The target was a putative Se/S carrier protein-like domain-containing protein from Eubacteriales, possibly just one domain of it. Its sequence: MDCLAVYDSGNYTIKMCRHFEKKGYAFEVISLPCKIAHTGCSYCLKFPEEYKDMVVAESKAMNYPVRYLYRVVKGHLKNTYEKIPL

The site was a largely helical face together with the nearby C-terminal tail, and the binder was a nanobody that started as: QVQLQESGGGLVQAGGSLRLSCAASGFTDPPTLMGWYRQAPGKEREFVAWISRRGTTYYADSVKGRFTISRDNAKNTVYLQMNSLKPEDTAVYYCARFTIVGGRNDLYWGQGTQVTVSS

A model of the two together, with the target as the first chain:
């Protein structure tokens, strides 16, 4: 099951994706799904849920705290998104 | 008052070993993660290792295979066993405690312990 981490800006998302890549984690930058997007084109970091706590902690330690966190719930026809409290 | 106290730092020759300890006191919530960061002079603080409440470990690539993080929940203590030390491991090592509870998250730091690896 995957999680989505939303940062304050796309620039922060890209920097954090690169940061995790340097640590050996192949996380992805994707467009924020329209169902949970509040404004125009936004990006988020997509990663396996097993890394959830590490991603939030590392992001905070680097002063780019995760703003919102979602769990991707796979459905038969379409995904839904559960907000995870931070 | 919450507190993280590191111990076990010191001077060691390259190839040697050290074991760091971090004792936590005064916390009311169990940790989500406990771990170690380090900072060399003139450099940014960098991640070393995390361990979760259930024992899952995460390491920086630069220390994999040489460092081992472990914990003793009964003593509220986390350990970092550092083997095959290199001069580039020289830094102040900081204990970190991360908690997610009820819609907020907190990151706490210890005071740091100096590790110096001579060639």

Numbering is sequential along each chain and follows no antibody scheme. All the structures and outcomes here are a model's predictions, with no experiment behind them.

In the starting design, CDR1 rested on target D53, CDR2 and several framework aromatics covered the stretch from target E50 to A61, and CDR3 reached across target V56 and K60 to the terminal L86. Each trial mutated the working design, meaning the best nanobody so far.

Trial 1 combined I100T, D106W and L107I. Binder L107 lay against target K60 and A61, while I100 and D106 only grazed target D53 and K60, respectively. The model found the variant much less likely to bind. It had no reliable placement, so I can only suggest that isoleucine's branched base fitted poorly where leucine had been.

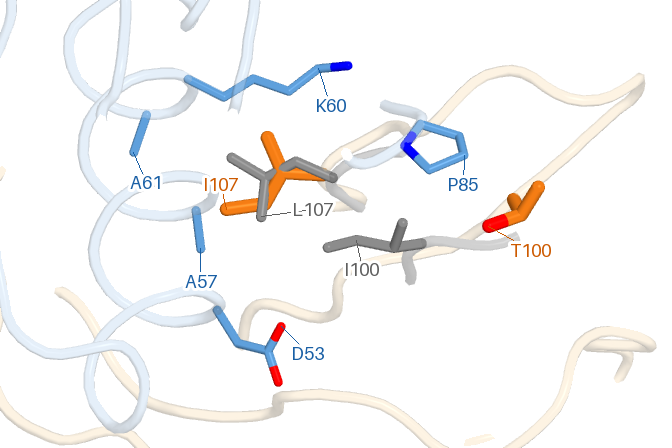
L107I and I100T overlaid on the earlier pose near target D53, K60 and A61, with old side chains gray, new ones orange and target residues blue. Each close-up shows one of several predicted models, with close polar atoms joined by dashes; the description keeps to bonds found in a majority of the models.

Trial 2 made Y58P, Y59R and F98M. Binder Y58 hydrogen-bonded to the target E50 backbone and touched target Y51 and M54, Y59 brushed target Y25, and F98 covered target V56 and A57. Predicted binding became far less likely, and no clear pose emerged. Two packing rings were gone, and proline may have distorted the CDR2 strand.

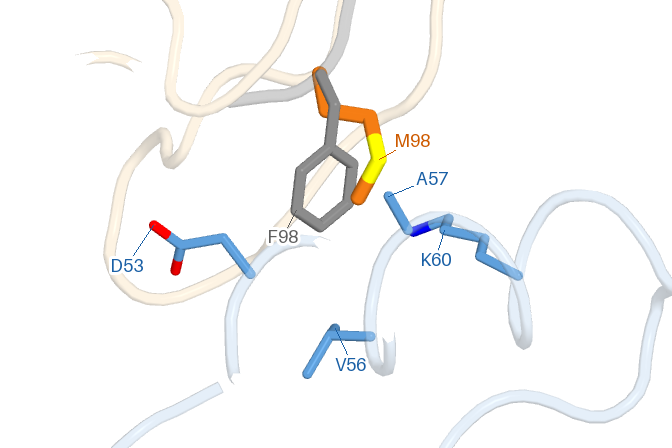
F98M overlaid on the earlier pose beside target V56 and A57.

Trial 3 tried Y59D, G103I and R104L. Binder Y59 skimmed target Y25, G103 skimmed target P85 and L86, and R104 shared a backbone hydrogen bond with target L86. This version was less likely to bind, by the model. Its placement was uncertain, though losing glycine could have restricted the CDR3 turn.

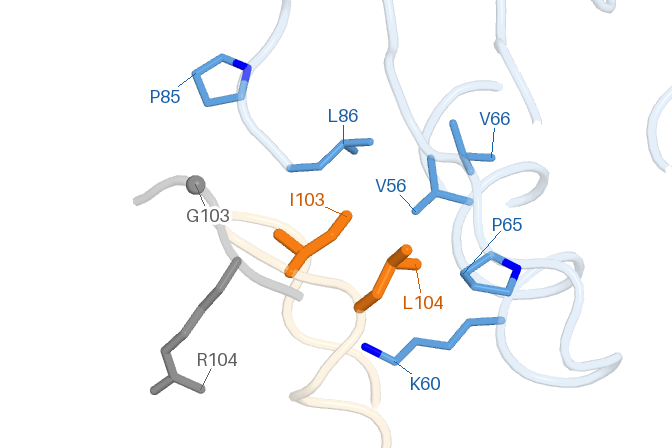
R104L and G103I overlaid on the earlier pose near target P85 and L86.

Trial 4 brought P31A, T32N and N105D. Binder P31 had no lasting contact, T32 leaned on target D53, and N105 hydrogen-bonded to target K60 through both backbone and side chain. The modelled chance of binding fell sharply. Without a dependable pose, the contacts offered no explanation.

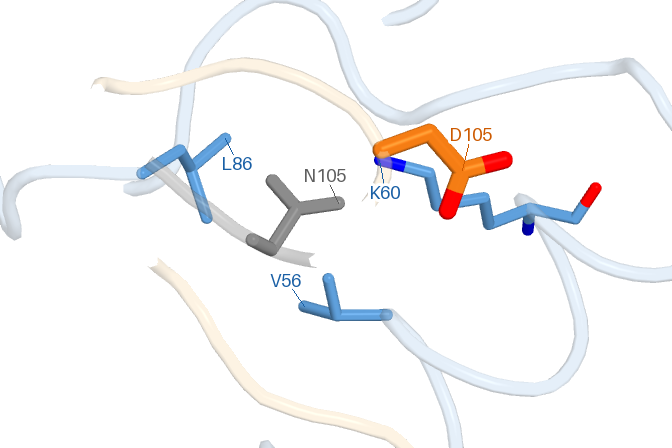
N105D overlaid on the earlier pose beside target K60.

Trial 5 changed CDR3 with F98I, I100L and G103D. Binder F98 sat on target V56 and A57, with I100 just reaching target D53 and G103 the tail. The model rated binding much less likely and settled on no arrangement. Isoleucine may have covered the helix less well than the flat ring.

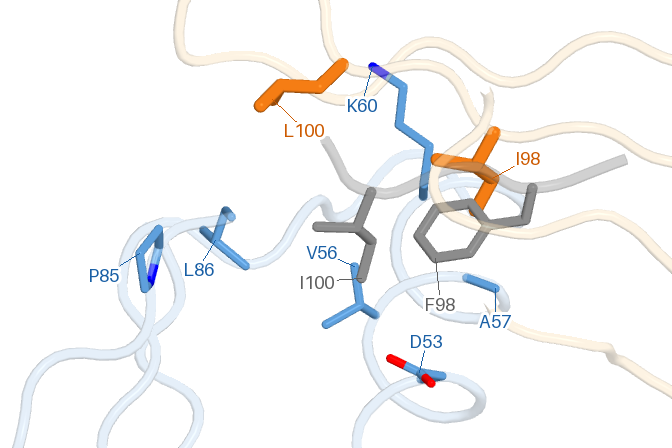
F98I and I100L near target D53, V56 and A57.

Trial 6 introduced T32H, L33R and I100K, all at positions touching target D53, the last only faintly. The variant came out far less likely to bind and could not be placed reliably. Positive charges can pair with aspartate, but these larger side chains perhaps crowded it or were repelled by target K52.

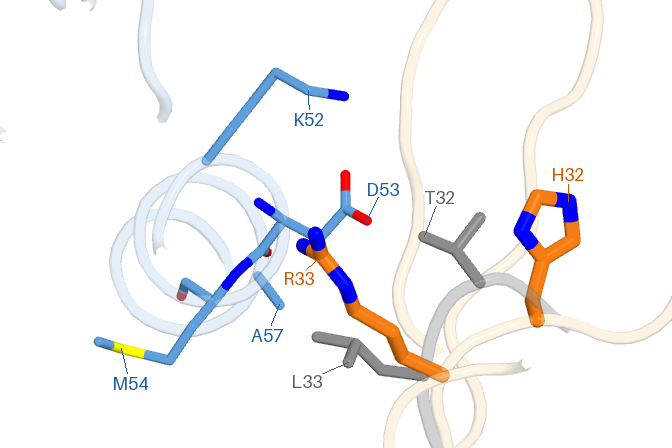
L33R and T32H overlaid on the earlier pose around target K52 and D53.

Trial 7 used L33I, F98E and D106S. Binder L33 met target D53, F98 met target V56 and A57, and D106 grazed target K60. Binding was much less likely in the model, with no trustworthy pose. Putting glutamate over a nonpolar patch was a plausible cost.

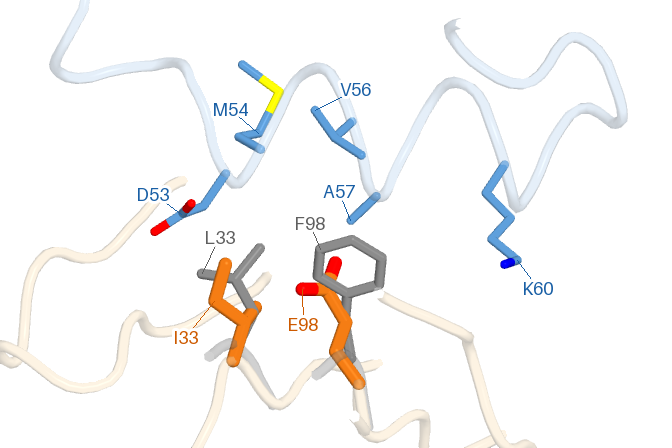
F98E and L33I overlaid on the earlier pose by target D53, V56 and A57.

Trial 8 paired I100W with L107S, replacing a light touch on target D53 and a packing contact with target K60 and A61. The predicted likelihood of binding dropped steeply. No firm pose showed whether the added bulk or the missing leucine mattered more.

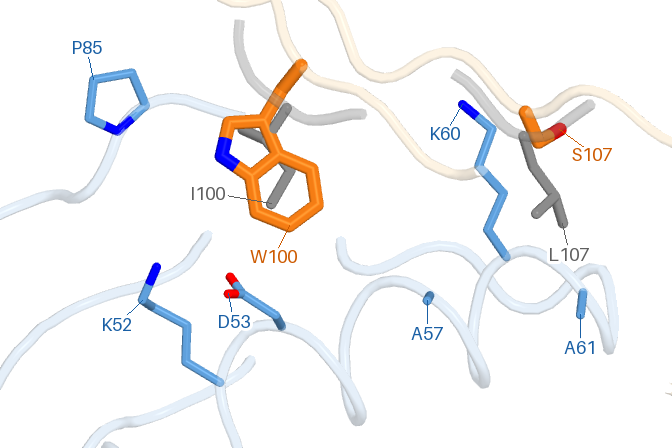
I100W and L107S overlaid on the earlier pose near target D53, K60 and A61.

Trial 9, still from the starting design, made T57R, I100W and N105S. Binder T57 had no steady partner, I100 grazed target D53, and N105 hydrogen-bonded to target K60. By the model this variant was far more likely to bind, and it became the working design.

Binder W100 now nestled among target K52, D53, V56, L69, I84 and L86 and hydrogen-bonded to the target P85 backbone. Binder R57 made no steady contact, and S105 kept only the backbone bond to target K60. Meanwhile, binder F47 left target E58 and binder R104 lost its bond to target L86. The likeliest reason for the gain was the indole filling a largely hydrophobic pocket between helix and tail, although the mutations came together. That would also cast suspicion on L107S in trial 8.

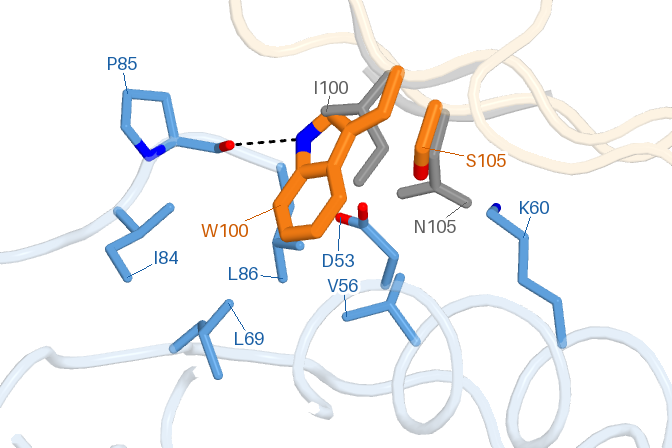
I100W and N105S among target V56, K60, L69, I84, P85 and L86.

Trial 10 applied T32N, W100I and S105T, where T32 touched target D53, W100 filled the pocket and S105 bonded to target K60. The model judged it much less likely to bind. Binder N32 and T105 added hydrogen bonds to target D53 and K60, but I100 hardly reached the target. The new polar contacts apparently could not make up for an emptied pocket.

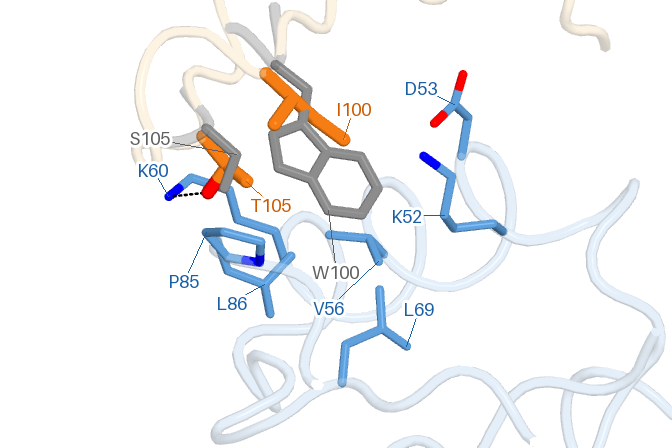
W100I and S105T near target D53, K60, P85 and L86.

Trial 11 took W50I, W100D and R104M. Binder W50 rested on target A57, W100 occupied the pocket, and R104 brushed target L86. Predicted binding was far less likely, and the pose was unresolved. A small, charged aspartate probably suited the pocket badly, and shrinking W50 may have added to the cost.

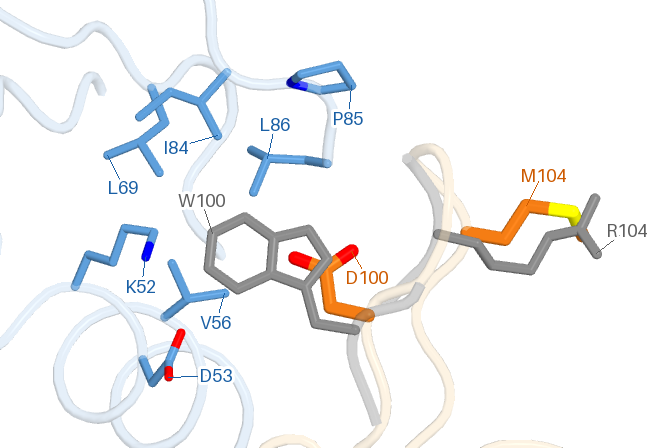
W100D and R104M overlaid on the earlier pose near target V56, L69 and L86.

Trial 12 made only P31S and T32N. Binder P31 had no stable contact, and T32 lay on target D53. The result was much less likely to bind, by the model. Yet N32 gained a hydrogen bond to target D53 and S31 stayed clear, so the contacts did not explain it. Proline may have been holding CDR1 in shape.

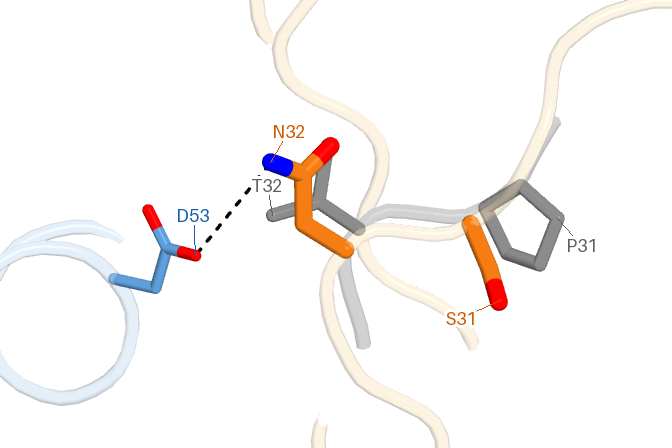
T32N and P31S beside target D53.

Trial 13 coupled T32N with R54D. Binder T32 touched target D53, and R54 had no regular partner. The model rated this pair more likely to bind, and both mutations entered the working design. Binder N32 hydrogen-bonded to target D53, binder Y58 gained packing against target Y25, and binder G103 formed a backbone bond with target L86. Binder D54 made no steady contact, so any effect it had was presumably indirect. Since trial 12 shared the N32 bond, the difference seemed to lie in keeping P31, adding D54, or both.

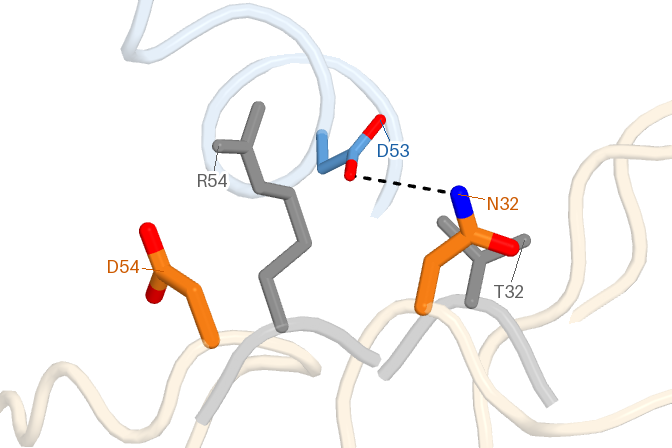
T32N and R54D with target D53.

Trial 14 tested L33Y, W50P and S105D. Binder L33 touched target D53, W50 now lay on target A57 and E58 and hydrogen-bonded to the latter, and S105 held target K60. Modelled binding became much less likely, with no settled pose. Proline would remove the indole's contacts and might disrupt its strand.

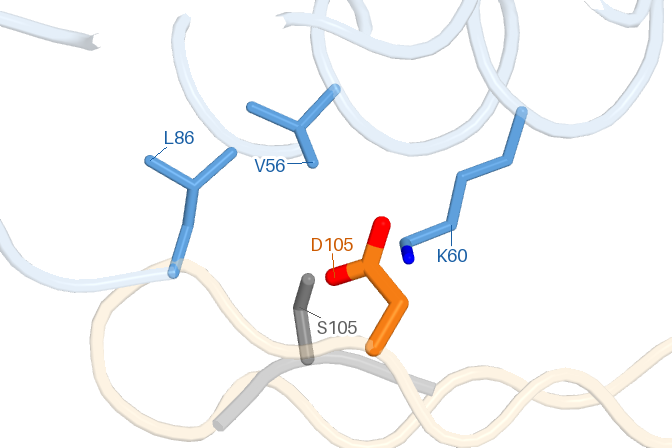
S105D overlaid on the earlier pose next to target K60.

Trial 15 carried F98R, G103L and S105G. Binder F98 spanned target D53, V56, A57 and K60, while the backbones of G103 and S105 bonded to target L86 and K60. The variant was far less likely to bind, and the model could not position it reliably. Arginine beside target K60 may have been unfavorable, as may changing where the loop could flex.

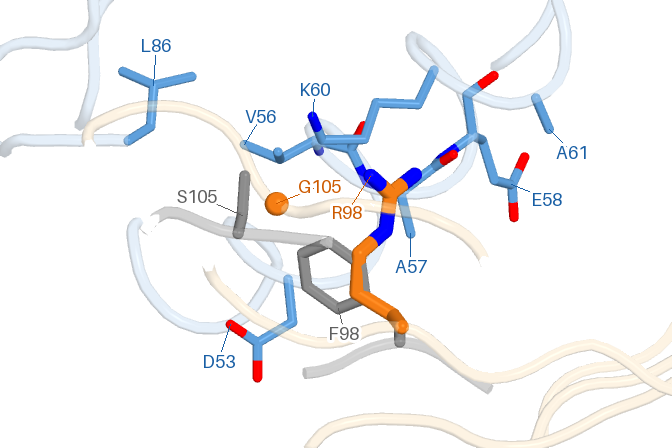
F98R and S105G overlaid on the earlier pose by target V56, A57 and K60.

Trial 16 made W50Y, G103L and S105D, at positions hydrogen-bonded to target E58, L86 and K60, respectively. The predicted chance of binding fell a long way. Binder Y50 kept a bond to target E58 and D105 formed a salt bridge with target K60, but the pose shifted, L103 lost the tail, and binder N32 left target D53. Those losses seemingly outweighed the charge pair.

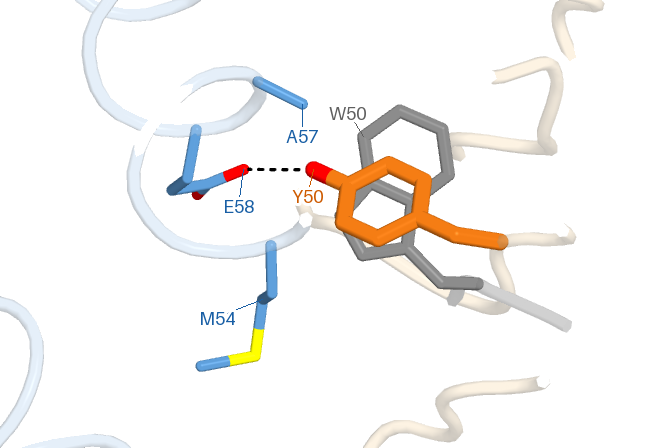
W50Y against target M54, A57 and E58.

Trial 17 combined P31S, W100I and S105T, altering the noncontacting proline, the pocket residue and a partner of target K60. Binding was much less likely, according to the model. Binder T105 gained contacts with target K60 and L86, but I100 only skimmed target D53 and P85, and binder G103 lost its bond to the tail. As in trial 10, the vacated pocket was a likely cause.

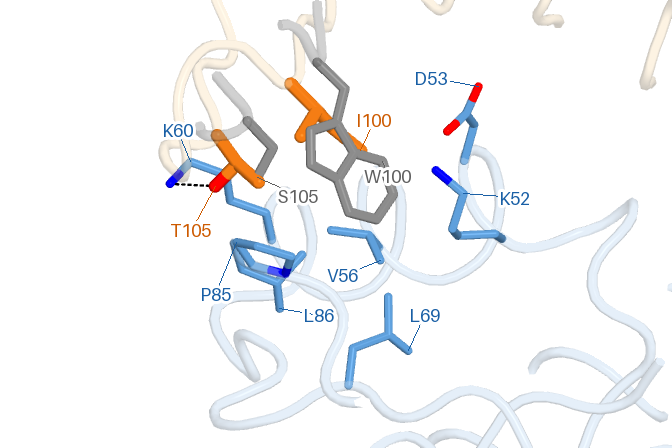
W100I and S105T beside target D53, K60, P85 and L86.

Trial 18 introduced Y58K, W100R and S105G. Binder Y58 sat against target Y25, Y51 and M54, W100 was in the pocket, and S105 bonded to target K60. This variant was predicted far less likely to bind and had no convincing pose. Flexible cations were probably poor substitutes for rings on both patches.

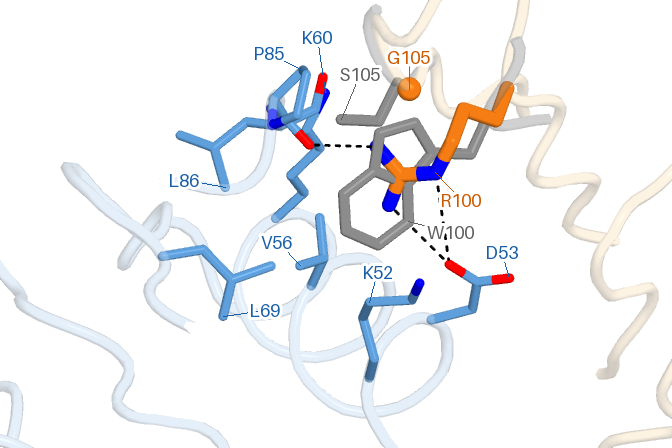
W100R and S105G near target K52, V56, K60 and L69.

Trial 19 made F98S and L107G, at residues that together covered target D53, V56, A57, K60 and A61. The model put binding as much less likely and gave no reliable placement. Stripping away both side chains presumably left too little nonpolar surface against the helix.

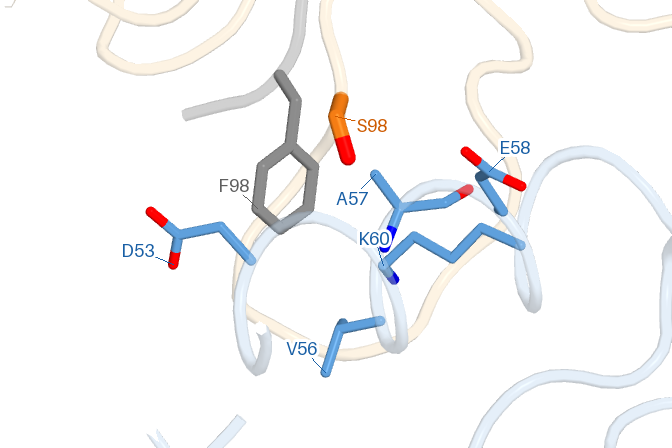
F98S overlaid on the earlier pose by target V56, A57 and K60.

The best design was the one from trial 13, carrying T32N, R54D, T57R, I100W and N105S, and by the model it was far more likely to bind than the start. Its sequence: QVQLQESGGGLVQAGGSLRLSCAASGFTDPPNLMGWYRQAPGKEREFVAWISRDGTRYYADSVKGRFTISRDNAKNTVYLQMNSLKPEDTAVYYCARFTWVGGRSDLYWGQGTQVTVSS

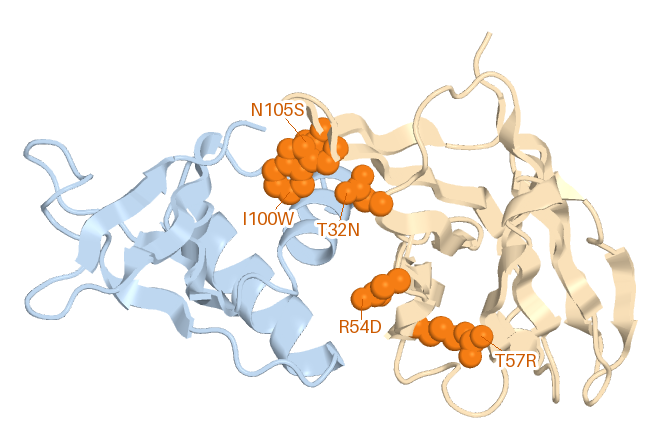
The final complex, with the target pale blue, the binder pale orange and side chains that differ from the start as orange spheres.

For this target, the predictions favored tryptophan at binder position 100, filling the pocket by target V56, L69, I84 and L86 and bonding to the target P85 backbone. They also favored aromatic and hydrophobic cover for the helical face: binder F98 and L107 over target V56, A57, K60 and A61, binder W50 at target A57 and E58, and binder Y58 at target Y25, Y51 and M54, flanked by framework Y37, F47 and W109. Around that core, the preferred design had binder N32 and L33 at target D53, and small residues at 103 and 105 whose backbones bonded to target L86 and K60.

The predictions argued against shrinking or charging the core residues, putting proline into CDR2, or replacing binder P31 or G103, though none of these changes was tried alone. Extra hydrogen bonds or a salt bridge did not rescue variants that emptied the pocket or shifted the pose.